The target is a bacterial C_GCAxxG_C_C family protein.

Target sequence: MERREFLKSCSAGLALGAGALAANGVARAAEGKPELDADKLAKSAYEHFIPGGLTCCESVALAGCEALGVKSDLIPDITLGLAGGVGLQGQTCGSLTGAALVLSLGVAAQEKDYATKKKRTLQATARVYKQFEEQFGATNCRQLCGLDLTTPEGMQKLMGGVKKDVCSKFVDAAARTMTKELVGFQSAGAA

Starting nanobody (VHH), numbered sequentially along the chain: QVQLVESGGGSVQAGGSLRLSCAASGSTSSIELMAWFRQAPGKGREGVAVIGKKIYYADAVKGRFTISQDNAKNTLYLQMNSLKPEDTAMYYCAAFTVDAVRIAAFYSKVYDYWGQGTQVTVSS

This is the structural model for those sequences.
């Protein structure tokens, strides 16, 4: 009943129950690795975003979690507060915050050491953020979409075309850059 | 409550120059983004040049057109050099109260305020 004996039992039980390890979406080795494809994830995020009617953060988070095999009743709902650049305040684009959430889950699936997990997650997220900023010249929703989403006029413009014709490009780009990082996690874990 | 009035359009031969002006009046202190758009017959309205915190040009006009602004007079300009027949269009001045990156800045539905347009015709 000591902490060391519990950890040994936990490890042995997990090794005997390969299917049980897959239940939480953290058992990459037991399920085989999902094939991650930037075109497929970008298309999935777009389908959640435009025909699916979801926010940018929900759409990127769902696409990423589906590709990782992560299942949770909390997803995508935990992302809703990040919409419109955090509660419609025009700050960090939801496609970037959605990517950050997915990268966090992707690292956590393969890395149990807290210091290493934190470092890898922050570095991967920073690369996605910096590439997005370099590509588009800003990361905040207000400048990216040109709208004030706290106003009825801004929301009308968003739904009248800006979501589909402008914001969808940010969703696509973030999904692609996120996927590049996720592929790197699989390569590091394949050995 | 912003009014925009274009002027300076006309007919020129290919290789010629024109300078368009857009006089802004009303609540102009709230404007953070101004642009020139154009619409050729039978085509959609397309962005030409934008001025905000950064300046953007459409690829088709880069190096030939220059956007500038006289904030003391609330006037936007488009200097058009080396004009080509494909530059023939109705040119519109547009304004908005929020600065934006290139993709949004070239999307006409972002802008709230529009002028009536001024015709530019470039003959061969």
């Amino acid at each position: 009943m000591e902490r060391r004996e519990f950890l040994k039992s936990c490890s042995a039980g997990l090794a005997l129950g390969a299917g049980a390890l897959a239940a939480n979406g953290v058992a990459r080795a037991a399920e085989g690795k999902p094939e991650l494809d930037a075109d497929k994830l970008a298309k999935s995020a777009y389908e959640h975003f435009i025909p699916g009617g979801l926010t940018c953060c929900e759409s990127v988070a769902l696409a990423g979690c589906e590709a990782l095999g992560v299942k949770s009743d909390l997803i995508p709902d935990i992302t809703l507060g990040l919409a419109g650049g955090v509660g419609l305040q025009g700050q960090t684009c939801g496609s970037l915050t959605g990517a950050a959430l997915v990268l966090s889950l992707g690292v956590a699936a393969q890395e149990k050491d807290y210091a290493t997990k934190k470092k890898r997650t922050l570095q991967a997220t920073a690369r996605v953020y910096k590439q997005f900023e370099e590509q588009f010249g800003a990361t905040n929703c207000r400048q990216l979409c040109g709208l004030d989403l706290t106003t009825p006029e801004g929301m009308q413009k968003l739904m009248g075309g800006v979501k589909k014709d402008v914001c969808s490009k940010f969703v696509d780009a973030a999904a692609r850059t996120m996927t590049k990082e996720l592929v790197g996690f699989q390569s590091a874990g394949a050995a | 409550q912003v009014q925009l009035v274009e002027s300076g359009g006309g007919s020129v031969q290919a290789g010629g120059s024109l300078r368009l002006s857009c006089a802004a009046s009303g609540s102009t202190s709230s404007i953070e983004l101004m642009a020139w758009f154009r619409q050729a017959p039978g085509k959609g309205r397309e962005g030409v040049a934008v001025i905000g915190k950064k300046i953007y040009y459409a690829d088709a006009v880069k190096g030939r057109f220059t956007i500038s602004q006289d904030n003391a007079k609330n006037t936007l300009y488009l200097q058009m050099n080396s004009l080509k027949p494909e530059d023939t269009a109705m040119y519109y001045c547009a304004a908005f109260t929020v600065d934006a990156v290139r993709i949004a800045a070239f999307y006409s539905k972002v802008y709230d305020y529009w002028g009536q347009g001024t015709q530019v015709t470039v003959s061969s």

All structures and binding effects here are computed estimates, and only experiments could confirm them.

## V98Y and A100R

Checked in silico, V98Y with A100R looks like a large binding downgrade. Both positions are in the nanobody's CDR3. In the parent, the best design so far, V98 rests against target R142 and A100 only grazes target Q143 and G146. The variant cannot be placed reliably on the target. Added bulk, or a positive charge near R142, may be responsible, but the two effects cannot be separated. Neither substitution is kept.

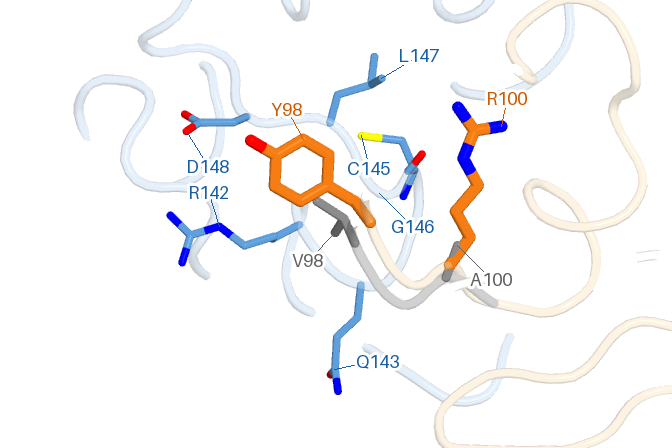
V98Y and A100R near target R142, Q143 and G146, with old side chains in gray, new ones in orange and target residues in blue. These views use one predicted model apiece and draw its polar contacts as dashes; the text goes by what most predictions agree on, which may be fewer bonds.

## V101P

The predicted affinity class for V101P is severely compromised. In the parent, this CDR3 valine sits against target F136, A138, Q143 and L144, and its backbone hydrogen-bonds to the backbone of Q143. Proline has no amide hydrogen and restricts the chain's angles, so it could disturb both the pairing and the packing. No dependable pose emerges, and V101 stays.

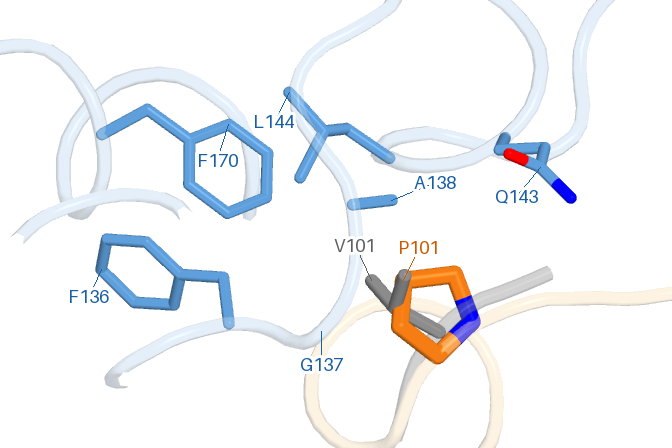
V101P beside target F136, A138, Q143 and L144.

## D112W

Against the parent, D112W is predicted to bind much more weakly. The CDR3 aspartate forms a salt bridge with K157, on a target helix. Tryptophan removes the negative charge and puts a large ring in its place, and the modelled complex becomes uncertain. The charge pair probably matters, although bulk could also contribute. D112 is retained.

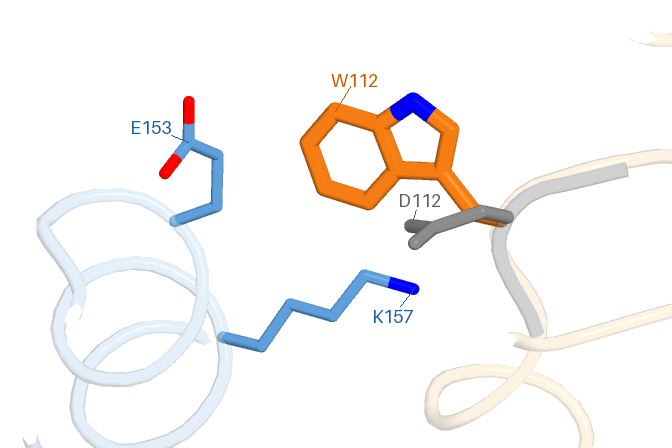
D112W with target E153 and K157.

## Y107P

Y107P pushes predicted binding sharply downward. The parent's CDR3 tyrosine lies against target G161, V162, D165 and V166, a mostly helical stretch, and hydrogen-bonds to D165 and the backbone of G161. Proline offers neither the broad ring nor the hydroxyl, and it may also reshape the loop. The variant has no trustworthy pose, so tyrosine remains.

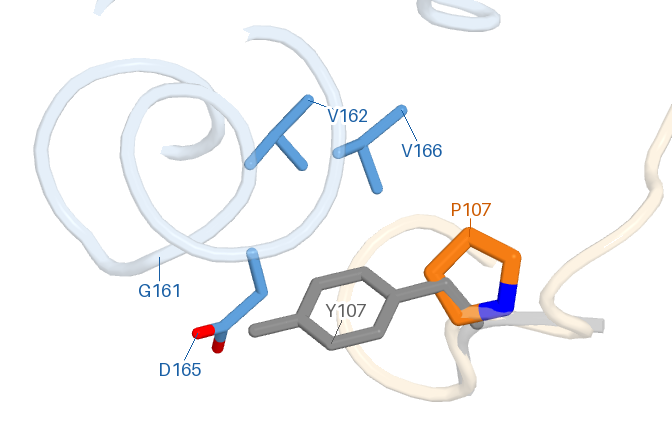
Y107P laid onto the parent's pose, beside target G161, V162, D165 and V166.

## I103W

The binder with I103W is expected to bind far less tightly than the parent. I103, in CDR3, nestles among target F136, V166, K169 and F170, a largely nonpolar patch formed by helical residues. Tryptophan is hydrophobic too, but its rigid double ring may be the wrong shape for this space. Its placement is unresolved, and the substitution is dropped.

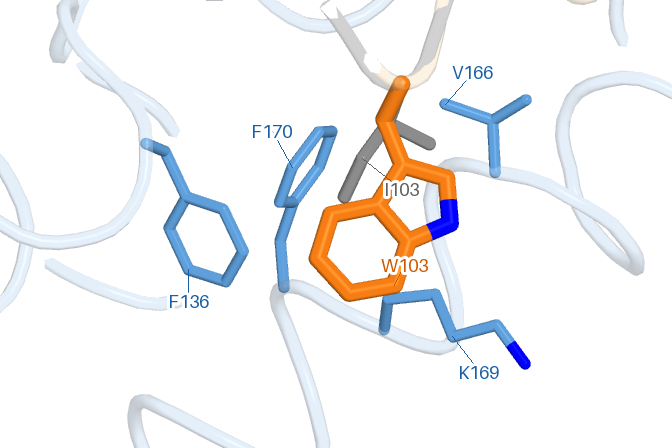
I103W among target F136, V166, K169 and F170.

## I103L

In silico, I103L looks like a downgrade, though a smaller one than I103W. Leucine matches isoleucine in size and hydrophobicity but branches one carbon farther from the backbone. Even so, the parent's packing on target F136, V166, K169 and F170 gives way to an uncertain pose. Together, the two variants suggest that shape matters here as well as nonpolar character. I103 stays.

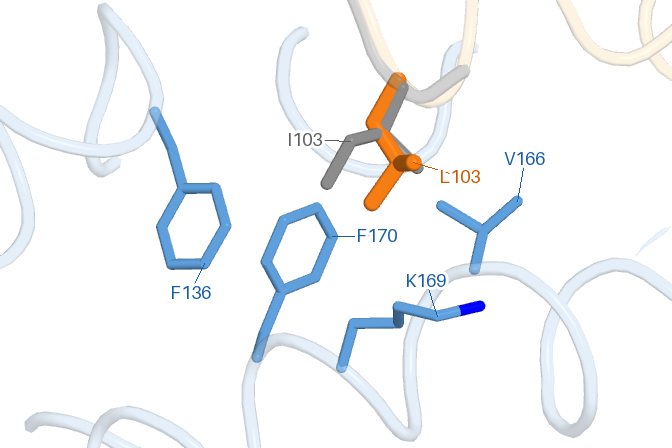
I103L with target F136, V166, K169 and F170.

## D99S

For D99S, the predicted affinity class is essentially unaltered. The parent's CDR3 aspartate hydrogen-bonds to target Q143, whereas the shorter serine only brushes R142 and Q143. That bond therefore seems to add little, perhaps because water can satisfy the same polar groups. With no clear gain, the parent keeps D99.

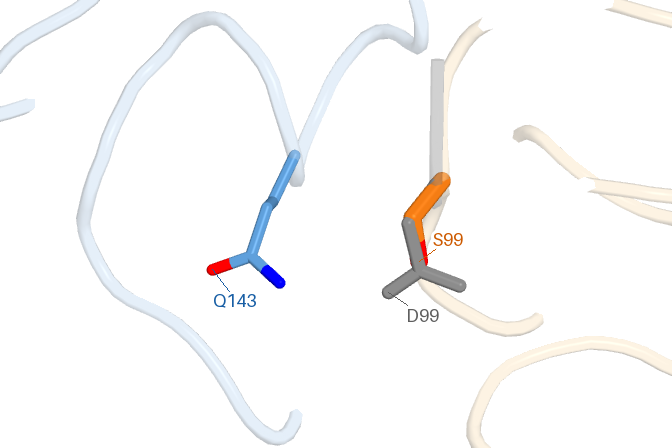
D99S next to target Q143.

## Y111W

Compared with the parent, Y111W is predicted to bind more strongly. Tyrosine and tryptophan both make only glancing contact with target K157 from this CDR3 position. Elsewhere, binder D99 now hydrogen-bonds to target Q143 through its backbone instead of its side chain, and binder I103 loses contact with target F170. These shifts do not explain the gain, which might come from how the larger ring supports the loop. The variant becomes the parent.

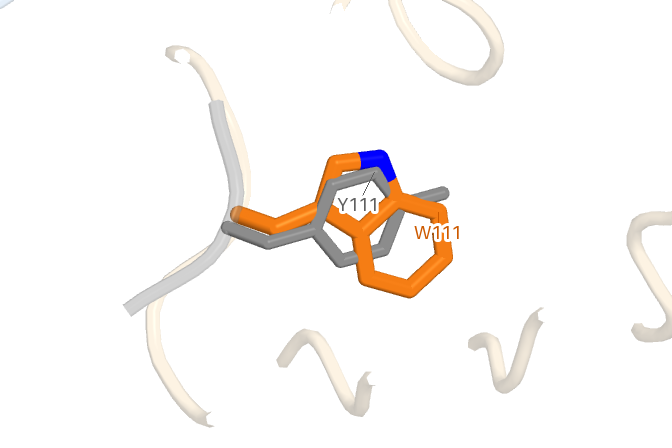
Y111W, with no target residue close enough to be drawn.

## D99T and A104S

Together, D99T and A104S push computed binding steeply downward. In the parent's CDR3, the backbone of D99 bonds to target Q143, and the methyl group of A104 rests on target C145. Threonine adds a branch next to that backbone, while serine brings a hydroxyl into a nonpolar contact. Either could account for the lack of a reliable pose, and the earlier tolerance of serine at 99 does not clear threonine. Both are discarded.

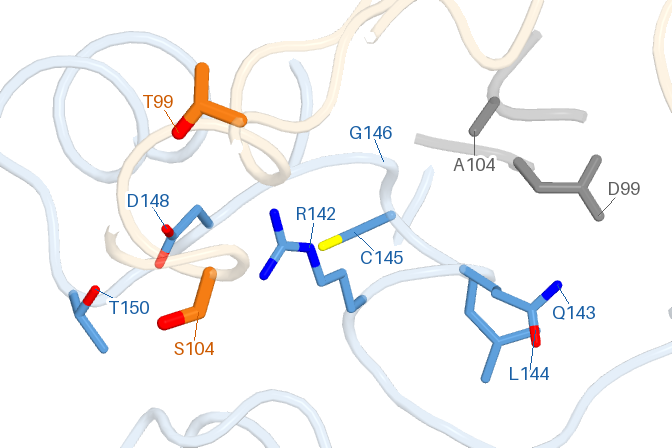
D99T and A104S laid onto the parent's pose, near target R142, Q143 and C145.

## V98I

The binder with V98I should, by prediction, bind far more weakly than the parent. V98 now touches target G146 as well as R142. Isoleucine is only one carbon larger, yet no convincing complex is obtained. The parent's contacts offer no clear reason for so large an effect, and valine is kept in this parent.

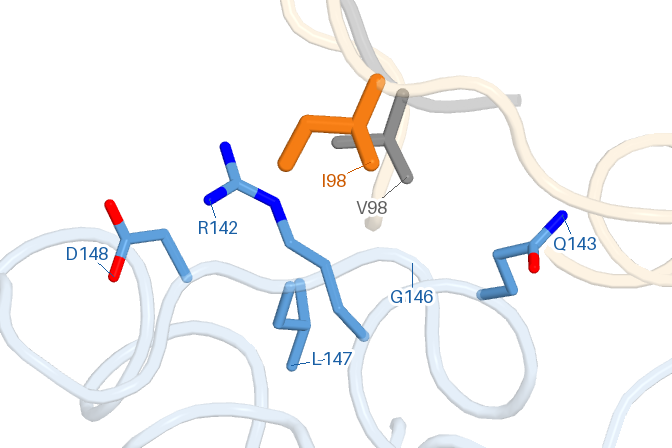
V98I laid onto the parent's pose, near target R142, G146 and L147.

## V101L

Checked computationally, V101L looks like a major downgrade. In the current parent, V101 lies against target A138, Q143 and L144 and keeps its backbone pairing with Q143. Leucine could in principle make the same hydrogen bond, but it reaches farther and lacks valine's branch next to the backbone. The pose becomes doubtful, suggesting a close fit that depends on side-chain shape. The parent is unchanged.

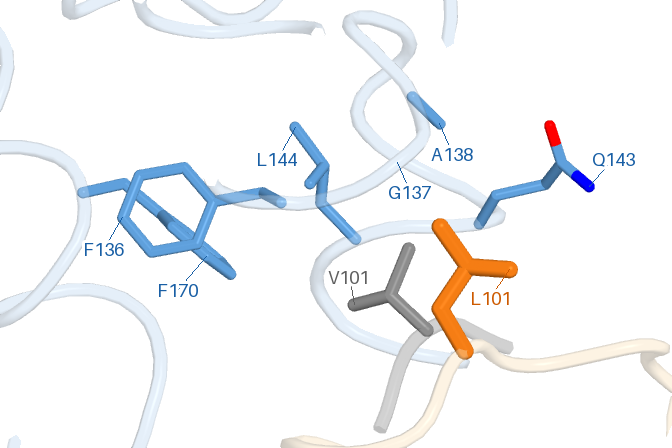
V101L beside target A138, Q143 and L144.

## V101Y

The computed affinity class for V101Y is heavily compromised. Tyrosine puts a long aromatic side chain where valine fits against target A138, Q143 and L144, and the variant finds no settled position. A plausible reading is that the ring holds the binder's backbone too far from Q143 for the two to pair. Valine again stays.

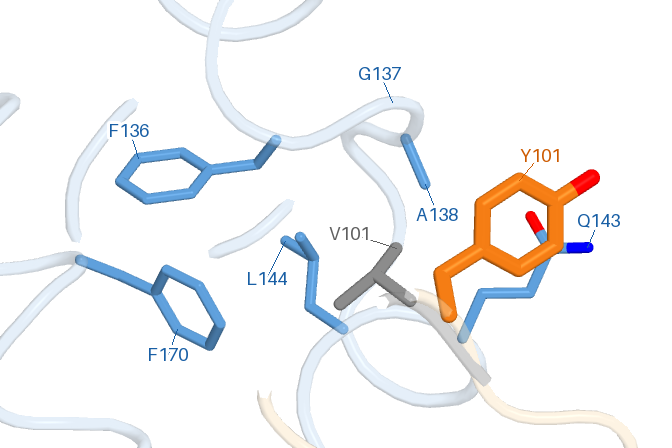
V101Y with target F136, A138, Q143 and L144.

## V98I and V110N

Relative to the parent, V98I with V110N is predicted to bind more strongly. I98 keeps valine's contacts with target R142 and G146 and extends to L147. At CDR3 position 110, valine's packing on target G146 gives way to a hydrogen bond from asparagine to the backbone of target C145. The bond from the binder's backbone at 110 to target K157 persists, while binder Y107 loses its bond to target G161.

Since V98I alone fares badly in the same parent, the gain depends on V110N, possibly because its amide anchors the loop in a way that accommodates isoleucine. V110N is not tested alone, so whether I98 helps is unknown. Both are carried forward.

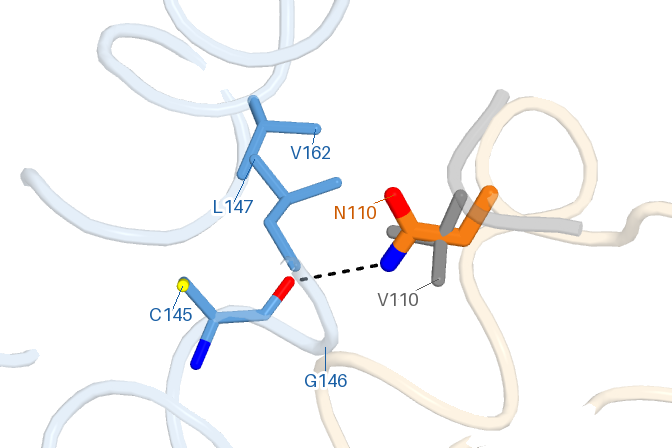
V110N near target C145, G146, L147 and V162.

## N110Y

N110Y drives modelled binding a long way down. The parent's asparagine hydrogen-bonds to the backbone of target C145, and its own backbone bonds to target K157. Tyrosine is much larger and carries its polar group farther out, so it probably cannot reproduce the C145 bond and may crowd the site. No credible pose results, and N110 is retained.

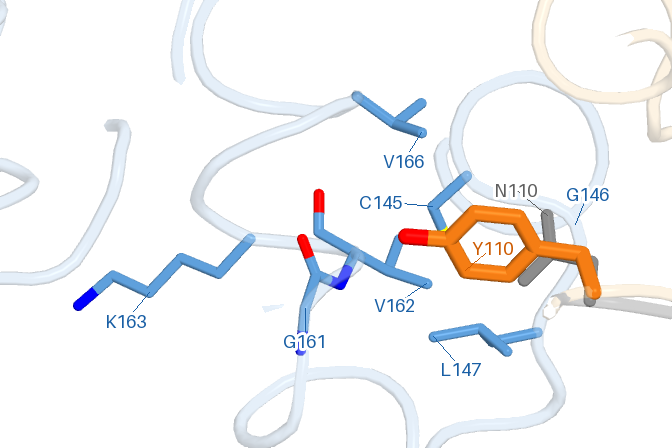
N110Y laid onto the parent's pose, near target C145, G146, L147 and V162.

## F96L

With F96L, the binder is expected to hold the target more tightly than the parent does. F96, early in CDR3, leans on target G146, which the smaller leucine hardly reaches. Other binder residues adjust: Y107 regains its bond to the backbone of target G161, N110 settles against target L147, and W111 takes over from N110 the backbone hydrogen bond to target K157. Binder I103 loses contact with target V166. The benefit thus seems indirect, perhaps because removing the ring lets the loop seat differently. This variant becomes the parent.

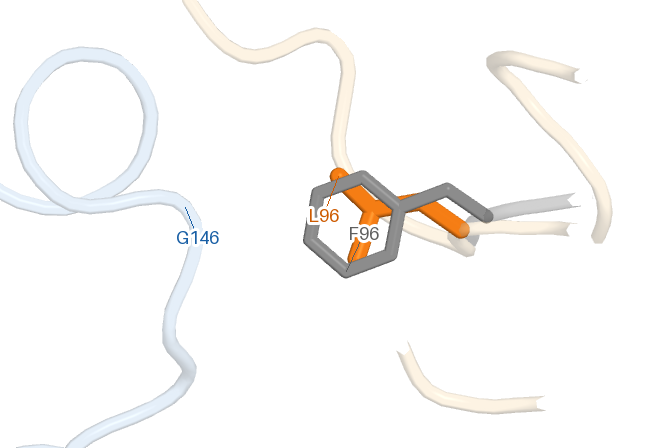
F96L next to target G146.

## V101H

In silico, V101H looks like a severe downgrade. In this parent, V101 contacts target F136, A138, Q143 and L144 and still pairs with the Q143 backbone. Histidine brings a larger, polar ring to this mostly nonpolar site, and the complex cannot be modelled with confidence. As with proline, leucine and tyrosine, the likely problem is a departure from valine's compact shape. V101 is kept.

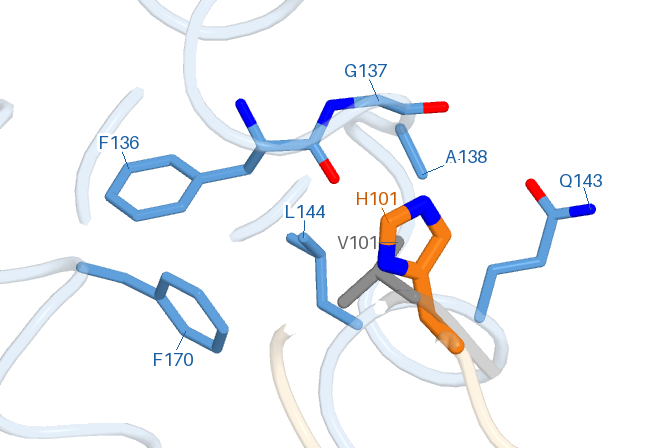
V101H among target F136, A138, Q143 and L144.

## Best design

The best design carries F96L, V98I, V110N and Y111W. It is predicted to bind far better than the starting nanobody, and its interface is modelled with confidence.

Final sequence: QVQLVESGGGSVQAGGSLRLSCAASGSTSSIELMAWFRQAPGKGREGVAVIGKKIYYADAVKGRFTISQDNAKNTLYLQMNSLKPEDTAMYYCAALTIDAVRIAAFYSKNWDYWGQGTQVTVSS

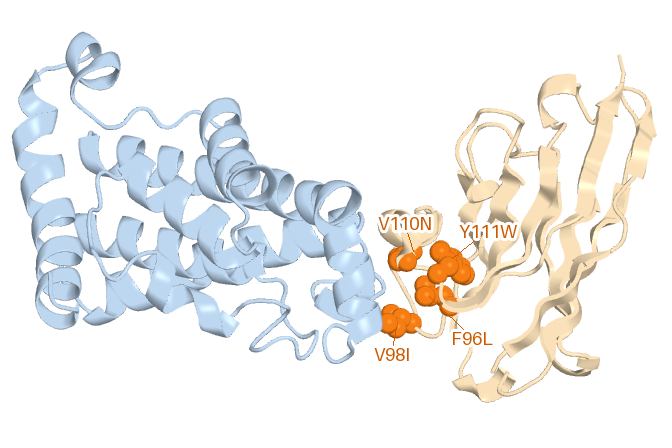
The whole final complex, with the target in pale blue, the binder in pale orange and side chains that differ from the start as orange spheres.

## What the predictions favor

CDR3 carries the modelled interface, and its nonpolar contacts appear sensitive to shape. The predictions favor valine at binder position 101, against target F136, A138 and L144, with its backbone paired to Q143. They favor isoleucine at 103, which ends up packing only on target F136. Alanine at 104 remains against target C145, although it is never varied alone. Isoleucine at 98 lies along target R142 and G146 to D148, but is favored only in the company of N110.

The favored polar contacts come from binder Y107, whose ring covers target V162 and V166 while it bonds to G161 and D165, from the compact amide of N110 at the target's C145 backbone, and from the negative charge of D112 opposite target K157. Binder D99 and W111 bond to target Q143 and K157 through their backbones, and serine is tolerated at 99 in the starting design. Leucine at 96 and tryptophan at 111 improve predicted binding with little side-chain contact, so positions at the edge of the interface deserve attention too.

The predictions argue against proline at 101 or 107, large rings at 101, 103, 110 or 112, and even the conservative change to leucine at 101 or 103. The pairs V98Y with A100R and D99T with A104S are also disfavored, though the responsible substitution in each is unknown.